# Shaping a minibinder for a TetR family protein

The target is a TetR family transcriptional regulator C-terminal domain-containing protein from the Bacillus cereus group.

Target sequence: GSQKRNLLFSDTNTKESLKSFFYQHIEKCYSDDIPKGCIITNSSLLIGQIDPSIEEILINDFNELEKAFKQVIEEGEKKGEISQEDDTELVAYSLLSVNHSLSLMSMYKKEKKIAYNLVDKSIADL

Starting binder: DDDDKDEAKKLFKEIYKEARKEYEEIKKNAGDGDGLAILQAAHDFFNNTLEALQEALEALDDD

Computed backbone of the complex, before any changes:
């Protein structure tokens, strides 16, 4: 329940947990033999070419990820750990955008420290 | 070419089905306050869906 904590997901507060999540994503993007950004770009080009039912599946999975970000933000707001000045949906979209940008940054060979700085800035604005 | 597209779609859906089972089980067992666990599961699920699409694309290139 509400007291469930895990070192794998950080156990201090919402902002630190989100940073840990994004840091793990950065390390995965930059350490793979096949760039994840390349996969995302190819998938975007082929969604309409492969099959409308596959496109619908990808859209639904994207929506699930958005919902998950929204839930994290809502829980952080309830705990007083995230500001309530902005629309929760807009904040979730912003974090979703950061997530995709990290994949693209690895594809374009941007220095990893820039990816970490983007995450730090994005979380500080919460 | 139509046969190749059908095989690629079948491969995608087979891999996707297993990834979805894992995600749905995590969501089923999740409760209030489990948002970070759900986020990690959704992220893994999204990446597994993209991996399934990549494998389907590679099957098309072999022909």
């Amino acid at each position: 329940g509400s007291q469930k904590r895990n070192l794998l997901f950080s156990d201090t507060n919402t902002k630190e947990s989100l940073k840990s999540f994004f840091y793990q994503h950065i390390e995965k993007c930059y350490s793979d033999d096949i760039p994840k950004g390349c996969i995302i770009t190819n998938s975007s080009l082929l969604i309409g070419q492969i099959d409308p039912s596959i496109e619908e599946i990808l859209i639904n999975d994207f929506n699930e990820l958005e919902k998950a970000f929204k839930q994290v933000i809502e829980e952080g707001e309830k705990k007083g750990e995230i500001s309530q000045e902005d629309d929760t949906e807009l904040v979730a979209y912003s974090l979703l955008s950061v997530n995709h940008s990290l994949s693209l940054m690895s594809m374009y060979k941007k220095e990893k420290k820039i990816a970490y700085n983007l995450v730090d800035k994005s979380i500080a604005d919460l | 070419d139509d046969d190749d597209k059908d095989e690629a779609k079948k491969l995608f859906k087979e891999i996707y089905k297993e990834a979805r089972k894992e995600y749905e089980e995590i969501k089923k067992n999740a409760g209030d306050g489990d948002g970070l666990a759900i986020l990690q599961a959704a992220h893994d699920f999204f990446n597994n869906t993209l991996e399934a699409l990549q494998e389907a694309l590679e099957a098309l290139d072999d022909d």

Every structure and change in binding described here is computed, not measured.

## 1. Positions 9, 35, 45 and 47

What happens if the binder takes K to R at position 9, G to P at 35, F to L at 45 and N to D at 47? This variant is expected to be a stronger binder and becomes the best design so far. Binder P35 trades glycine's backbone hydrogen bond to target E75 for packing against Q71, V72 and E75, and binder D47 newly reaches target K36. Binder R9 and L45 keep their partners, target D51 and D61. The added packing may help, but no swap can be credited alone.

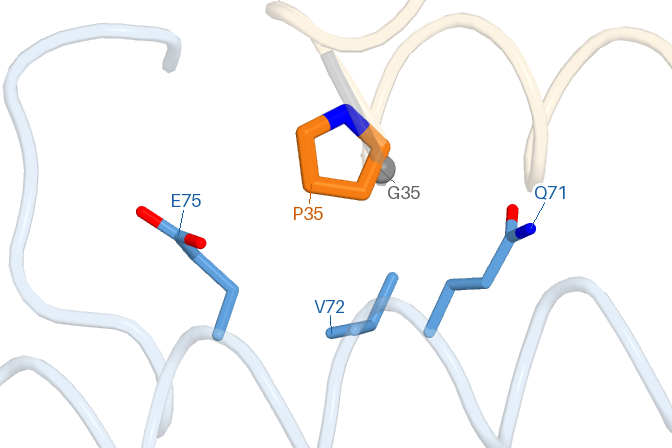
G to P at position 35 beside target Q71, V72 and E75, with the old side chain gray, the new one orange and target residues blue. Dashes in these pictures mark polar contacts in a single prediction; the text counts only contacts that most of the models share.

## 2. Positions 43, 45, 46 and 51

How about H to A at position 43, L to V at 45, F to Y at 46 and E to P at 51? Expect a much weaker binder. The pose shifts, and A43 cannot make histidine's hydrogen bonds to target H25 and N99. Binder Y46 meets target I40 instead of D61, F62, L65 and H100. V45 only grazes target D61, while P51 loses a salt bridge to target K36 and may strain the binder's helix.

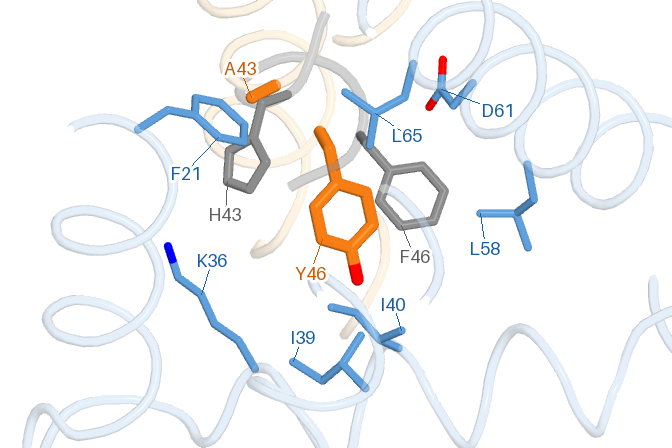
F to Y at position 46 and H to A at 43, with target residues including F21, I40, D61 and L65.

## 3. Position 38

Does I to L at position 38 matter? The variant is expected to bind about as well and is not kept. Both side chains only brush target A68 and Q71, so their shape probably counts for little.

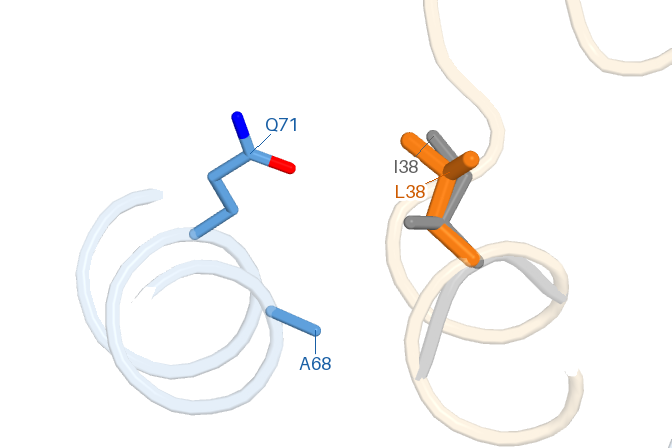
I to L at position 38, near target A68 and Q71.

## 4. Positions 41, 42, 49 and 50

What about A to L at position 41, A to W at 42, T to M at 49 and L to M at 50? A far weaker binder is expected, with no reliable placement on the target. Binder A42 sat against target L65, where tryptophan may not fit, and methionine cannot reproduce binder T49's hydroxyl bond to target D61.

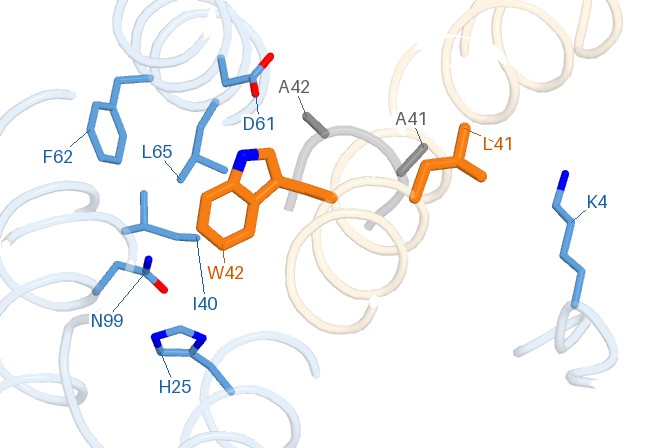
A to W at position 42 and A to L at 41, with target residues including D61, F62 and L65.

## 5. Positions 22, 27, 34 and 47

What follows from E to Q at position 22, K to L at 27, D to W at 34 and D to E at 47? Predicted binding drops sharply. The binder adopts a different pose, with W34 on target F21 and Q24, and Q22 on target K28 and I39. Binder positions 27 and 47 lose their partners, target E64 and K36. New contacts need not mean a better interface.

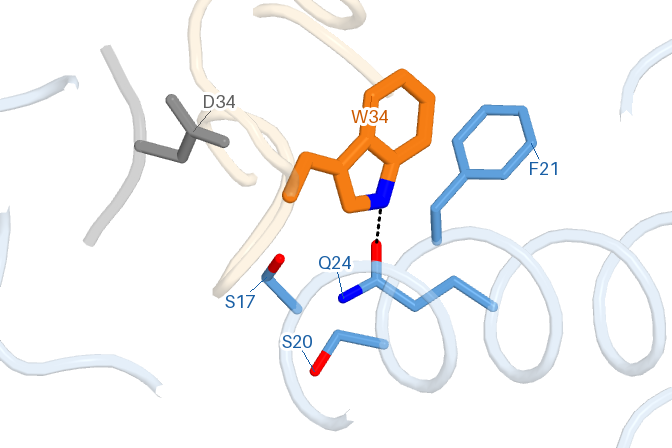
D to W at position 34 near target F21 and Q24, with the old binder laid onto the new pose.

## 6. Positions 16, 39, 42 and 44

What do Y to W at position 16, L to F at 39, A to M at 42 and D to H at 44 bring? The result is expected to be a much weaker binder. Binder W16 keeps its partners and H44 has none, while F39 and M42 touch more of the target around L65. Yet binder Y23 and K27 lose their polar bonds to target E64, and binder H43 its bond to target H25. The extra bulk may disturb a close fit.

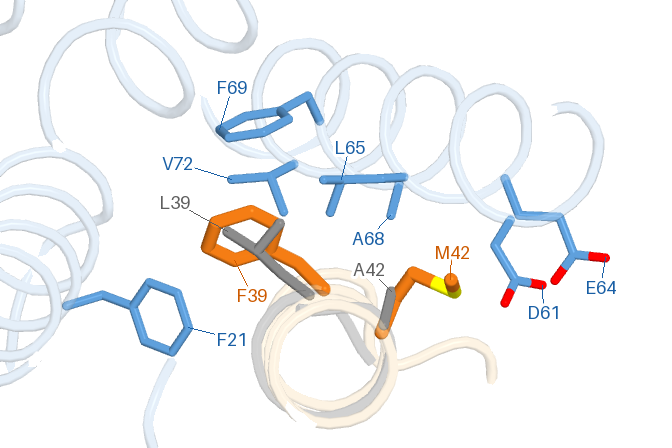
L to F at position 39 and A to M at 42, with target residues including F21, E64, L65 and F69.

## 7. Position 39

And L to Q at position 39, alone? This too is expected to be a far weaker binder, and its pose is uncertain. Leucine rested on target F21, A68, F69 and V72. That hydrophobic patch offers an amide little to bond with, which likely explains the loss.

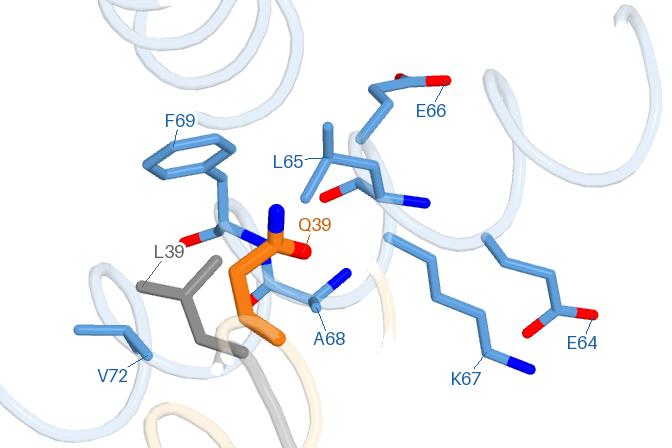
L to Q at position 39 near target A68, F69 and V72, with the variant laid onto the earlier pose.

## 8. Position 40

What does Q to Y at position 40 do? It is expected to make a stronger binder, and it is carried forward. Glutamine simply lay against target F21. Tyrosine packs on both F21 and Q24, and hydrogen-bonds to Q24 and the backbone of F21. A ring tipped with a hydroxyl seems to suit this partly polar surface.

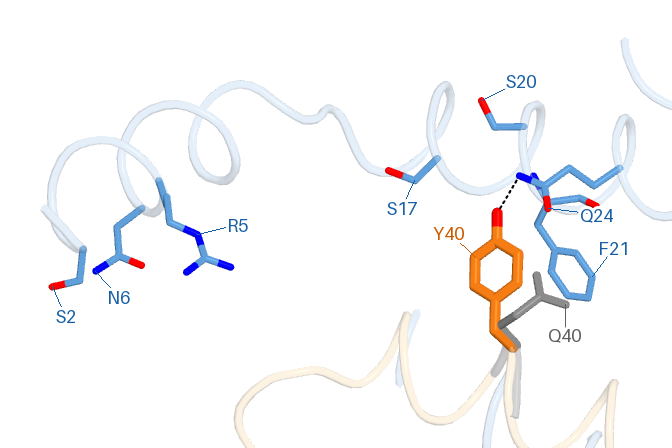
Q to Y at position 40, with target residues including F21 and Q24.

## 9. Positions 9, 12, 45 and 56

Where do R to K at position 9, F to L at 12, L to Y at 45 and A to L at 56 lead? The variant is expected to be a weaker binder. Binder R9 had a salt bridge to target D51 and a hydrogen bond to the backbone of I50, whereas K9 hardly reaches either. The other swapped positions keep their partners, making arginine's loss a plausible, unproven cause.

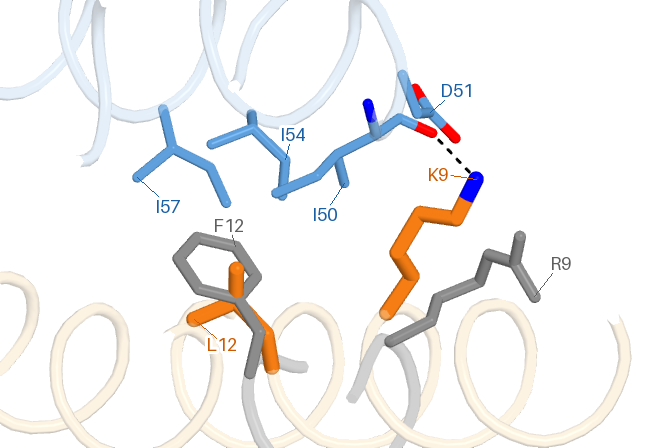
R to K at position 9 and F to L at 12, beside target I50, D51, I54 and I57.

## 10. Position 51

What does a charge reversal, E to K at position 51, change? Predicted binding stays about level, so glutamate remains. In this pose, neither residue holds a steady contact with the target.

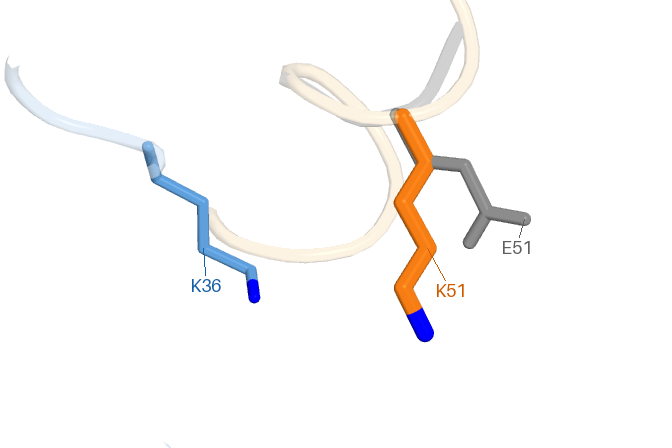
E to K at position 51, with target K36.

## 11. Positions 13 and 43

How do K to D at position 13 and H to Q at 43 fare? Together they are expected to give a stronger binder, now the best design so far. Binder D13 gives up a salt bridge to target D51, and Q43 keeps target F21 and the hydrogen bond to N99 but releases H25. Binder R9 gains target S53 and I54 while losing its bond to the I50 backbone, and binder Y40 loses its bond to target Q24. These mixed changes do not clearly explain the gain.

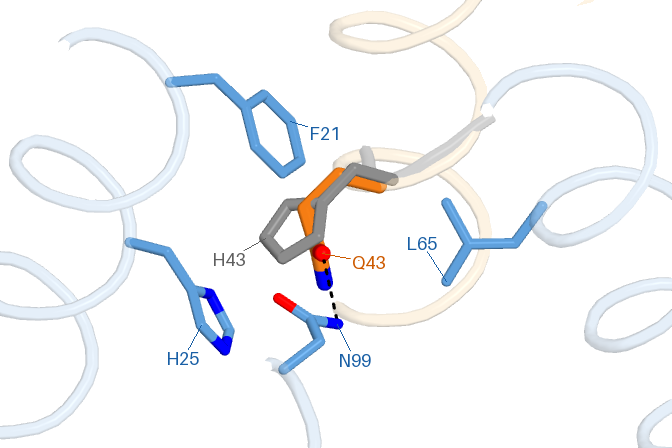
H to Q at position 43, among target F21, H25, L65 and N99.

## 12. Position 51

Does E to K at position 51 behave differently in this new background? Again, an about equally strong binder is expected, and the swap is dropped. Lysine now touches P35 in a target loop, but with no evident benefit.

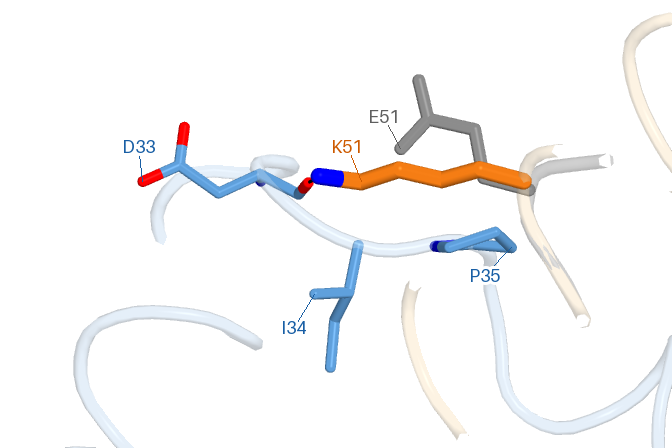
E to K at position 51, beside target D33, I34 and P35.

## 13. Positions 23, 35, 43 and 54

What comes of Y to K at position 23, P to E at 35, Q to F at 43 and Q to V at 54? A much weaker binder is expected. Binder E35 puts negative charge beside target E75, and F43 packs more widely but cannot hydrogen-bond to target N99; either could be costly. Binder K23 forms a salt bridge to target E64 as K27 loses its own, while V54 keeps its partners.

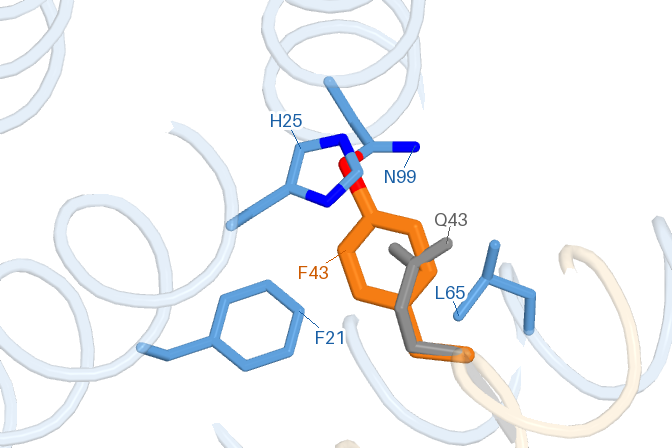
Q to F at position 43, among target F21, H25, L65 and N99.

## 14. Positions 27, 39, 40 and 42

And K to N at position 27, L to F at 39, Y to V at 40 and A to N at 42? This is expected to be a far weaker binder, with no dependable pose. The swaps remove the charge that paired with target E64 and the tyrosine on target F21, while enlarging two closely packed residues. Their separate effects cannot be told apart.

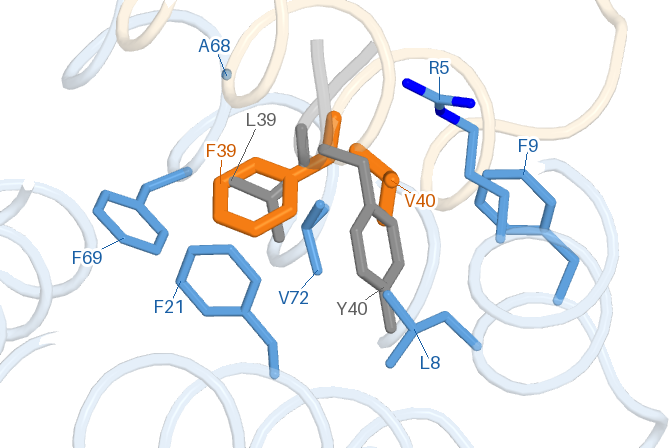
L to F at position 39 and Y to V at 40, with target residues including F21, F69 and V72.

## 15. Positions 9, 12, 38 and 47

What if we combine R to T at position 9, F to M at 12, I to Q at 38 and D to Q at 47? Expected binding is much weaker. Binder T9 touches target D51 without arginine's salt bridge or its bond to S53. Binder M12 leaves target I54 and barely reaches I57, so the first helix probably loses its grip. Binder Q47 also loosens from target K36, while position 38 stays marginal.

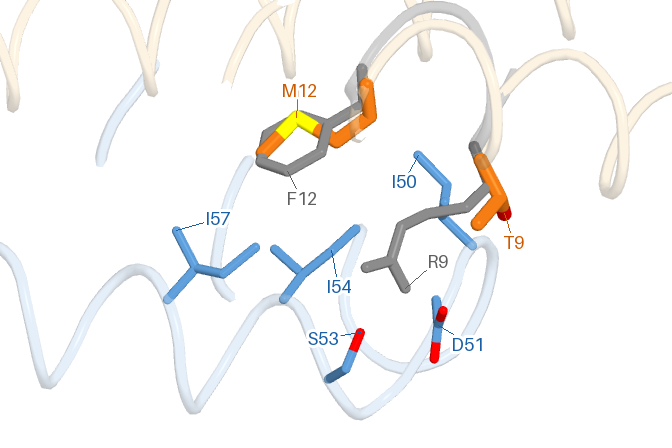
R to T at position 9 and F to M at 12, beside target I50, D51, S53, I54 and I57.

## 16. Positions 20, 40, 42 and 45

How does the binder take R to E at position 20, Y to M at 40, A to H at 42 and L to F at 45? It is expected to become much weaker. Binder E20 loses the salt bridge to target D61 and may be repelled, and F45 only skims that aspartate. Binder M40 lacks tyrosine's bond to the target F21 backbone. Binder H42 bonds to the target D61 backbone and presses on E64, perhaps displacing binder Y23, which loses contact there.

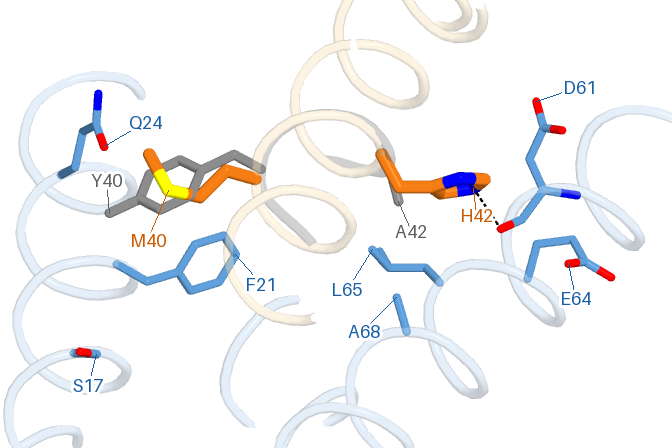
Y to M at position 40 and A to H at 42, with target residues including F21, D61, E64 and L65.

## 17. Positions 20 and 57

What about R to M at position 20 with L to I at 57? Predicted binding is essentially unchanged, and neither swap is kept. Binder I57 covers target L46, Q49 and I50 as leucine did. M20 forfeits the salt bridge to target D61, suggesting that this bridge is dispensable, unless isoleucine compensates.

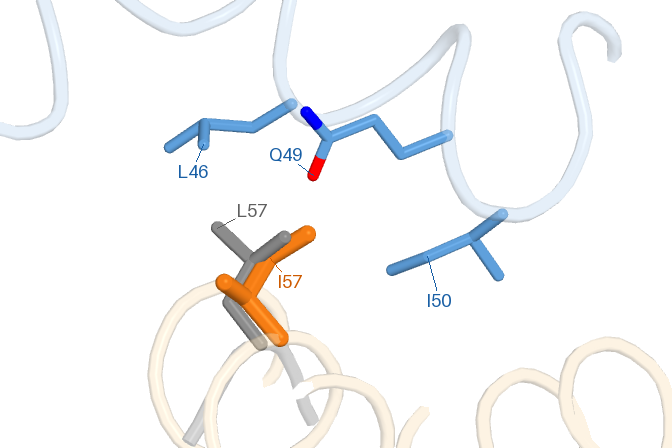
L to I at position 57, against target L46, Q49 and I50.

## What this target wants

The best design overall is variant 11, which carries the swaps from variants 1, 8 and 11. It is expected to be a far stronger binder than the start, with a confidently modelled interface.

Final binder: DDDDKDEARKLFDEIYKEARKEYEEIKKNAGDGDPLAILYAAQDLFDNTLEALQEALEALDDD

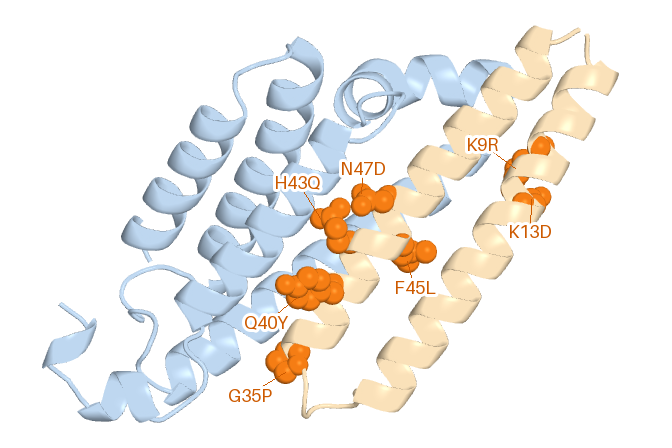
The final complex, with the target pale blue, the binder pale orange and side chains that differ from the start as orange spheres.

On the binder's second helix, the predictions favor leucine at 39 on the target's hydrophobic F21, A68, F69 and V72 patch, and tyrosine at 40 against F21 and Q24. Single swaps support both choices. With less certainty, they favor proline at 35, small alanine at 42 against target L65, a hydrogen-bonding glutamine at 43 near target N99, phenylalanine at 46, and threonine at 49 for target D61. Binder leucines 50, 53 and 57 extend the hydrophobic contact across target I39, I40, L46, I47 and I50.

On the first helix, they favor arginine at 9 for target D51, phenylalanine at 12 on target I54 and I57, and Y23 and K27 facing target E64. Binder positions 38, 51 and 57 appear to tolerate the swaps tried, proline at 51 aside.

The predictions argue against a polar residue at 39. They also disfavor, though only in combined swaps, extra bulk at 39 or 42 and acidic residues at 20 or 35, facing the target's own acids.